A loop tryptophan, set beside a histidine and near several lysines, marks this site on an expansin EXLX1 family cellulose-binding protein from Polyangiaceae.

Target sequence, possibly a single domain of the protein: MAFSLRAPTSAVFPDNATAQPKRSLPTPAPAEPAAPPPAPAAEAKAAEPPKPEVKTSKGEAVYYDANARGSCSLTFGHDAAVLSAPNAVYNQIQACGQCLEITGSEGTQVVMVADRCNDCPPDRLVINKPAFVKIAGTKAGKAEVTWKPVPCAVQGNLELRFKKTSSIHWTSIQVRNHRVPVKSVAFKKGDAWVEMTRSDDNYFTAAKGVGSQSVTLRITGADGQTVEETVAKWKDGETYKGTAQFK

Starting minibinder, 90 residues: MNELAANLYSLIESKVKLPAEVIDEIVAPFEAAYNNFRRGGGASLDFAAVRRRHAQALADRGLSDEEIDEIFRELEERYRHVVEAEREEQ

Computed backbone of the complex, before any changes:
Amino acid sequence: MAFSLRAPTSAVFPDNATAQPKRSLPTPAPAEPAAPPPAPAAEAKAAEPPKPEVKTSKGEAVYYDANARGSCSLTFGHDAAVLSAPNAVYNQIQACGQCLEITGSEGTQVVMVADRCNDCPPDRLVINKPAFVKIAGTKAGKAEVTWKPVPCAVQGNLELRFKKTSSIHWTSIQVRNHRVPVKSVAFKKGDAWVEMTRSDDNYFTAAKGVGSQSVTLRITGADGQTVEETVAKWKDGETYKGTAQFK
Amino acid sequence: MNELAANLYSLIESKVKLPAEVIDEIVAPFEAAYNNFRRGGGASLDFAAVRRRHAQALADRGLSDEEIDEIFRELEERYRHVVEAEREEQ
């Protein structure tokens, strides 16, 4: 079925020089605290698009030594396939956790957006050195590359981290380990879904809290897929494994 | 408003209906203490002084001493919890 994925909303890479503004299941069992999500696997993976508007972008890559404190507030190992994206690719936080298939002279790698490069030209990716060398070799300081969005090659289910400042009166949750980018998160209040606001640290926040230590979330991917997850006894600062993953 | 202040604002709002400026005044010393802590300073705050400063105004709005005590106990507990959790990460 070629229509299991919705067409992405944006192919704004033709104007990589211009910033985009900074923007879319079984009932899950209560999640237990989880280990930090694994770094996305560094293997080439062709997207299985229906007839999507996925465009290949062209530009250059340089490298850096990534750390766990990127602007997406994600955790990963020192050798993880991650990158710092120019504003046009970062898309005002919306690209956090999105994966790109990046091709250079020495190979192709799937690399996750984990940080923002405010002063990069729109066609430059800053790739963690271990992934960069697999794309461009050990002798290059920079390289011509092409890239396109692809699902992340992650293992297991979605994960939910409750920010340490969370309480039932103000709750902030990060979705991790997602195969497709997260578009929105809502929590269930009675029979209604209340949308949460994505903050600039890549958490989804209910400014008046979720109201209890049990919460049911509807997590919507950029392709329109939804996953519902319930955490029955959440605690701030904890990460919970979900019961589902985007297809 | 920082994340701690927003958290405490929502906590007060859930317990009692007050004008926004009254809640802001109650929360302000917590926000200032938290900002100081985040800059590498100490996290201390004289919780009893904060309660004393606001107790009469809350009583004038119909809150009992017990309700006022409960509010400030919860504010203190939340503040201490956040500070201690962040210290353990450092």

All structures and binding changes here are a computer model's predictions, not laboratory observations. Initially, binder helix 1 lies against target His169 and Trp170, while helix 4 reaches target Arg161, Lys164, Thr165 and Asp236. Each round mutates the best binder so far, called the reference. Residues belong to the binder unless marked as the target's.

## Round 1

Glu3 forms a salt bridge with target Lys163, hydrogen-bonds to target Thr165 and rests on target Trp170. Glu86 grazes target Thr165, and Glu89 pairs with target Arg161 and Lys164. How does binding shift, if at all, with p.Glu3Leu, p.Glu86Asp and p.Glu89Arg?

Result: Predicted binding shifts sharply downward, and no reliable pose emerges. Losing acids beside basic target residues is a plausible cause, though no mutation is isolated.

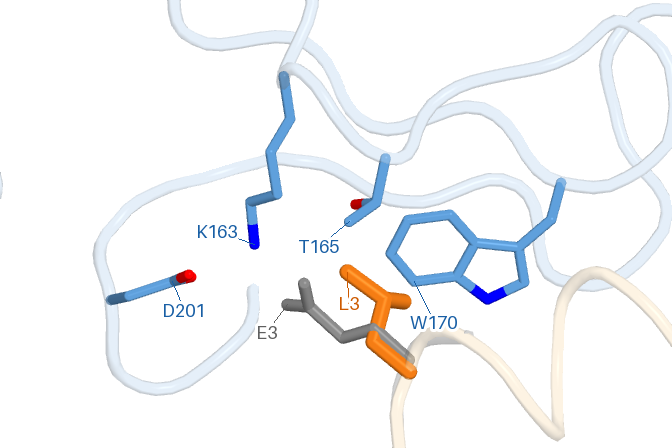
The p.Glu3Leu site near target Lys163 and Trp170, with the old side chain gray, the new one orange and target residues blue. Only one of the repeated predictions is pictured each time, with dashes for its possible hydrogen bonds; the text counts only contacts that most of the models share.

## Round 2

Glu3 pairs with target Lys163, Asn7 hydrogen-bonds to target Ser167 and the target Thr165 backbone, and Tyr34 brushes that threonine. Do p.Glu3Trp, p.Asn7Leu and p.Tyr34Ser tend to improve or spoil binding?

Result: They are predicted to spoil it badly. The binder's placement becomes uncertain, perhaps because the hydrophobic replacements cannot reproduce those polar links.

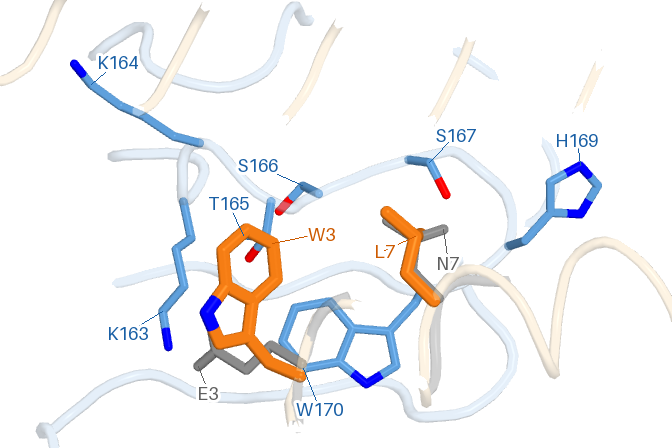
Mutations p.Glu3Trp and p.Asn7Leu beside target Lys163, Thr165, Ser167 and Trp170.

## Round 3

Besides its hydrogen bonds, Asn7 leans on target Trp170; Lys15 and Asp65 have no lasting target contact. With p.Asn7Gln, p.Lys15Arg and p.Asp65Pro, does the variant bind more tightly than the reference?

Result: No, about as tightly in the model, so the reference stays. In a shifted pose, Gln7 keeps the contacts with target Thr165 and Trp170 but loses target Ser167. Ser10 gains a bond to the target Lys208 backbone while Glu89 parts from target Arg161, so gains and losses may cancel.

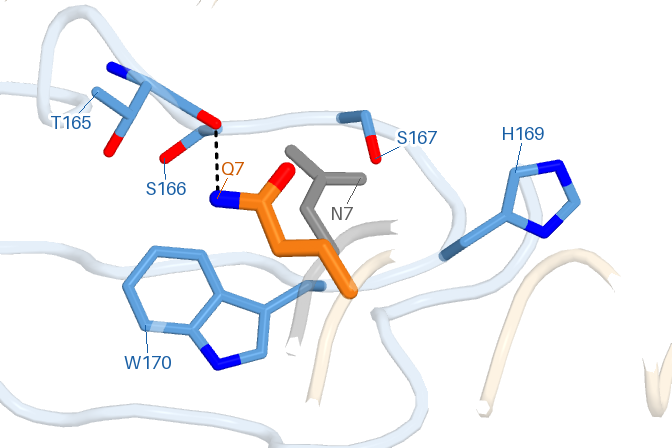
Mutation p.Asn7Gln with target Thr165, Ser167 and Trp170.

## Round 4

His81 sits against target Asp236 and hydrogen-bonds to it. Is the effect of p.His81Gln on affinity positive, negative or null?

Result: The predicted effect is strongly negative, with no dependable pose. In this design, glutamine apparently cannot replace the histidine ring against the aspartate.

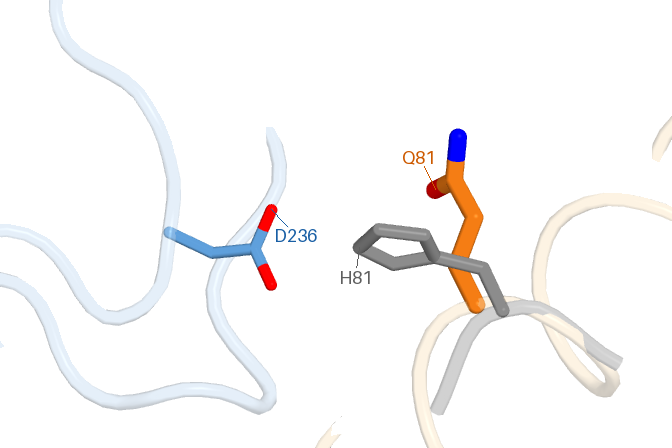
Mutation p.His81Gln beside target Asp236.

## Round 5

Ala6 and Asn7 rest on target Trp170, Asn7 also bonds to target Thr165 and Ser167, and Leu11 lies against target His169. In what direction, if any, do p.Ala6Gln, p.Asn7Gln and p.Leu11Arg move binding?

Result: Far upward, by prediction, and this becomes the reference. Gln6 hydrogen-bonds to target Trp170, Gln7 bonds to target Thr165 while touching the tryptophan, and Arg11 lies along target His169. The pose shifts, pairing Glu13 with target Lys208 as Ser14 and Arg78 give up contacts. Long polar side chains may suit these loops by combining packing with hydrogen bonding, but the credit belongs to the set.

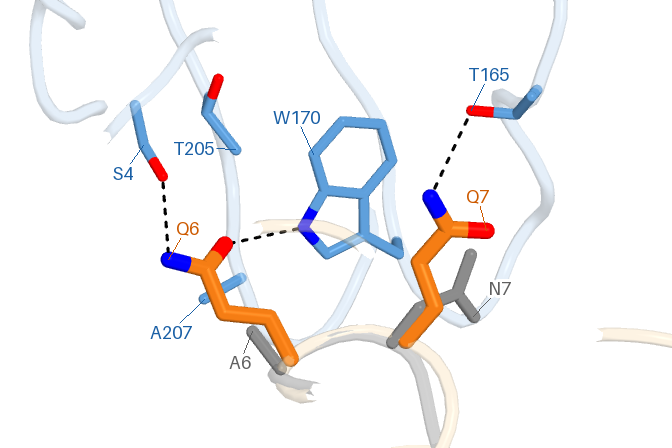
Mutations p.Ala6Gln and p.Asn7Gln near target Thr165, Trp170 and Ala207.

## Round 6

Gln6 hydrogen-bonds to target Trp170. How, if at all, does binding shift with p.Gln6Met?

Result: Computed binding shifts steeply downward. Met6 touches the tryptophan without the hydrogen bond, the binder moves, and Glu13 separates from target Lys208. Since methionine is similar in size, glutamine's amide seems to be what matters.

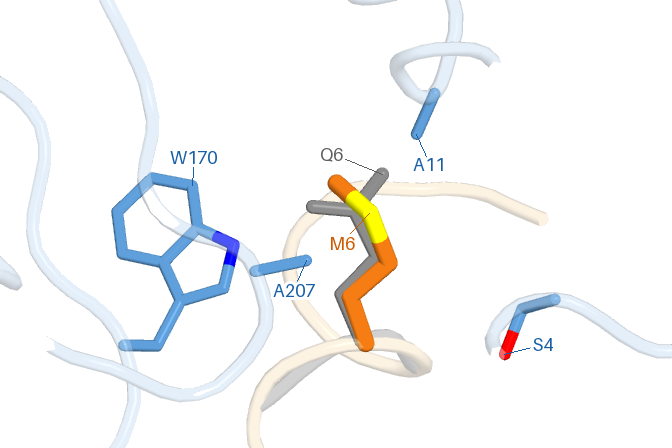
Mutation p.Gln6Met with target Trp170 and Ala207.

## Round 7

Gln6 and Gln7 hydrogen-bond to target Trp170 and Thr165 respectively, and Glu88 pairs with target Lys164. Are p.Gln6Arg, p.Gln7Leu and p.Glu88Val likely to improve binding or spoil it?

Result: They are expected to spoil it severely, and the model finds no convincing placement. Removing the amides and an acid, while adding positive charge near a basic surface, could all contribute.

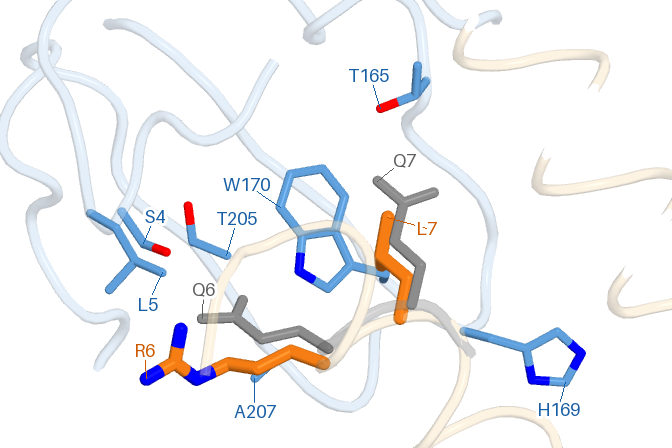
Mutations p.Gln6Arg and p.Gln7Leu near target Thr165, His169 and Trp170.

## Round 8

Ser10 nestles against target His169 and hydrogen-bonds to its backbone. His81 now only skims target Lys164, Thr165 and Asp236, while Val82 rests on that threonine. Do p.Ser10Ala, p.His81Asp and p.Val82Met give tighter binding than the reference?

Result: No, predicted binding is far weaker, and the pose is unresolved. Possible causes include the missing serine hydroxyl, a new acid near target Asp236 and the longer side chain at 82.

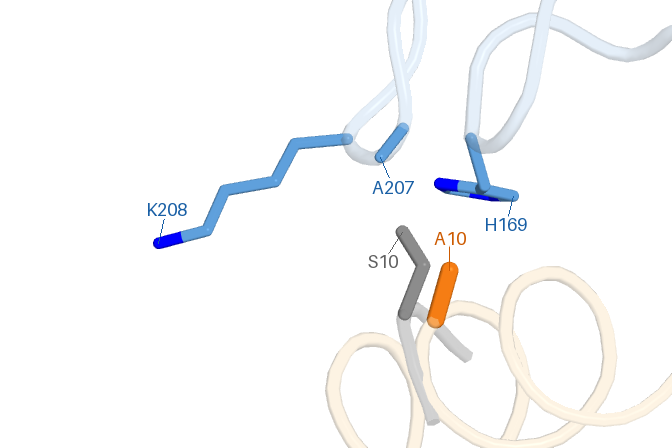
Mutation p.Ser10Ala beside target His169, Ala207 and Lys208.

## Round 9

Met1 has no stable target contact, Glu88 pairs with target Lys164, and Glu89 with target Arg69 and Arg161. Is the combined effect of p.Met1Leu, p.Glu88Lys and p.Glu89Asp on affinity positive, negative or null?

Result: Negative in the model, by a wide margin. The pose changes, neither Leu1 nor Lys88 holds the target, and Asp89 pairs with target Lys164 instead of the arginines. Charge reversal at 88 and shorter reach at 89 may both be costly.

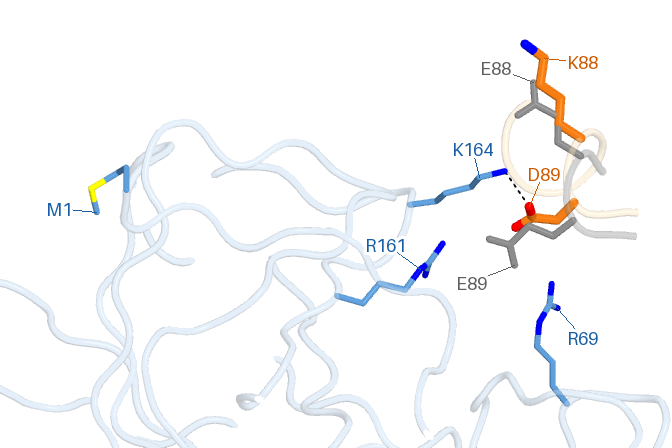
Mutations p.Glu88Lys and p.Glu89Asp with target Arg69, Arg161 and Lys164.

## Round 10

His81 makes only glancing contact with target Lys164, Thr165 and Asp236. Which way, if any, does p.His81Gln move binding in this reference?

Result: Predicted binding moves upward, and the mutation is carried forward. Gln81 merely brushes target Thr165, so contacts do not explain the gain. The contrast with round 4 may arise because His81 no longer has a hydrogen bond to lose.

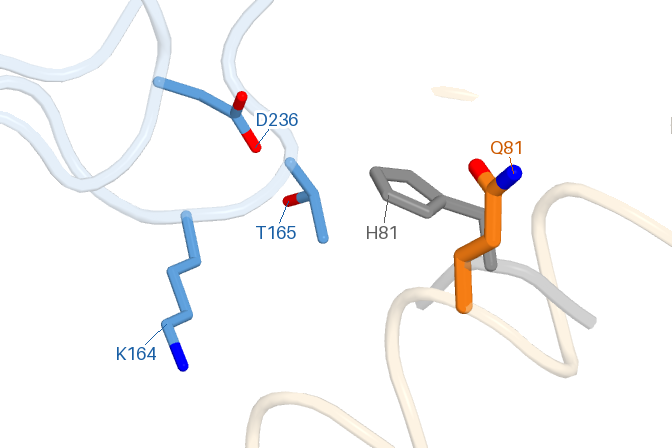
Mutation p.His81Gln near target Lys164, Thr165 and Asp236.

## Round 11

Val82 sits against target Thr165. What shift in binding, if any, follows p.Val82Ala?

Result: A large downward shift is predicted. Ala82 scarcely reaches the threonine, and the binder repositions. Valine's branched side chain probably fills space that a lone methyl group cannot.

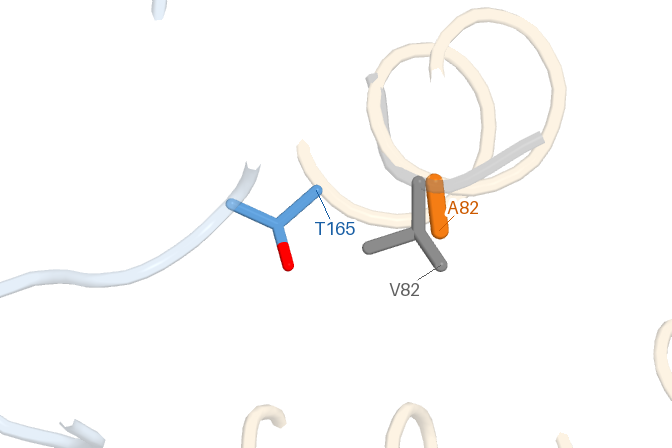
Mutation p.Val82Ala beside target Thr165.

## Round 12

Glu13 pairs with target Lys208, Val82 touches target Thr165, and Glu89 now pairs with target Arg69. Do p.Glu13Gly, p.Val82Ile and p.Glu89Lys tend to improve or spoil binding?

Result: They greatly spoil modelled binding, leaving no trustworthy pose. Lost charge pairing is a likely reason, and glycine may also loosen helix 1. Isoleucine's own effect cannot be separated out.

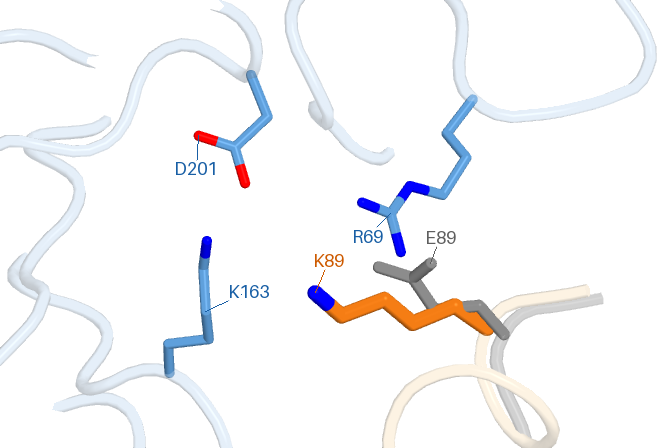
Mutation p.Glu89Lys with target Arg69, Lys163 and Asp201.

## Round 13

Glu25 and Arg38 in helix 2, and Leu75 in helix 4, make no persistent target contact. Does the variant with p.Glu25Ala, p.Arg38Lys and p.Leu75Ala bind more tightly than the reference?

Result: Yes, it is predicted to bind more tightly, and it becomes the reference. The new residues do not steadily engage the target either, so contacts leave this gain unexplained.

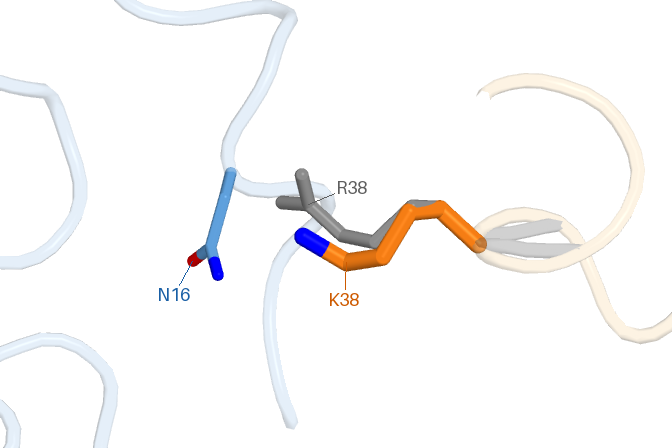
Mutation p.Arg38Lys with target Asn16.

## Round 14

Gln7 bonds to target Thr165 and leans on target Trp170, Arg78 bonds to that threonine's backbone, and Glu89 pairs with target Arg161. Do p.Gln7Asn, p.Arg78Ser and p.Glu89Leu have a positive, negative or null effect on affinity?

Result: The computed effect is heavily negative, with no settled pose. Serine may be too short to reach the backbone, and leucine cannot form a salt bridge. Asn7 is a less obvious suspect, given round 3.

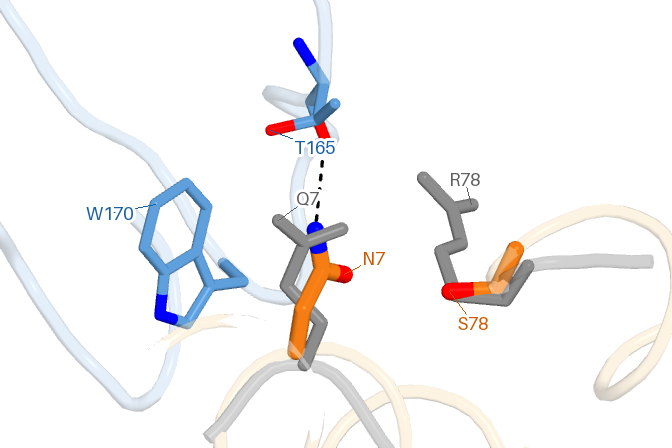
Mutations p.Gln7Asn and p.Arg78Ser near target Thr165 and Trp170.

## Round 15

Gln6 bonds to target Trp170 and touches target Ala207, Glu13 pairs with target Lys208, and Glu86 grazes target Arg69. In what direction, if any, do p.Gln6Asn, p.Glu13Lys and p.Glu86Lys move binding?

Result: Far downward, by prediction, and the binder cannot be placed reliably. The shorter amide may miss the tryptophan, while the new lysines may be repelled by basic target residues.

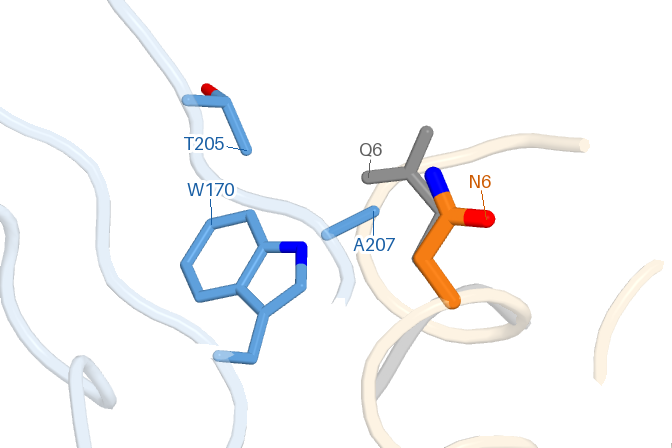
Mutation p.Gln6Asn beside target Trp170, Thr205 and Ala207.

## What this target wants

The best design comes from round 13 and is predicted to bind far better than the start. It carries p.Ala6Gln, p.Asn7Gln, p.Leu11Arg, p.Glu25Ala, p.Arg38Lys, p.Leu75Ala and p.His81Gln.

Its sequence: MNELAQQLYSRIESKVKLPAEVIDAIVAPFEAAYNNFKRGGGASLDFAAVRRRHAQALADRGLSDEEIDEIFREAEERYRQVVEAEREEQ

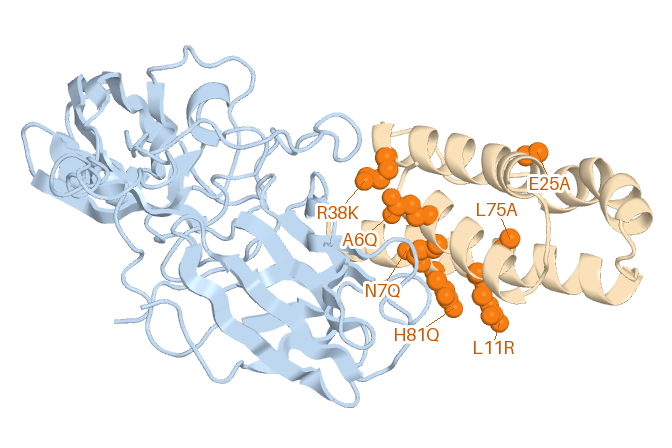
The whole final complex, with the target pale blue, the binder pale orange and side chains that differ from the start as orange spheres.

The predictions favor a polar face on helix 1: glutamines at 6 and 7 against target Trp170 and Thr165, with Ser10 and Arg11 hydrogen-bonding to target His169. On helix 4, they favor valine at 82 against target Thr165, with Arg78 reaching that residue's backbone. Glutamates at 3, 13, 88 and 89 surround this center, pairing with target Lys163, Lys208, Lys164 and Arg161 respectively. Single mutations support Gln6 and Val82; the other preferences rest on grouped changes and modelled contacts.

Position 81 depends on context, with histidine favored where it bonds to target Asp236 and glutamine where that bond is absent. The predictions argue against trading the amide at 6 for a hydrophobic side chain, shrinking Val82, or removing or reversing the negative charges that face the target's lysines and arginines.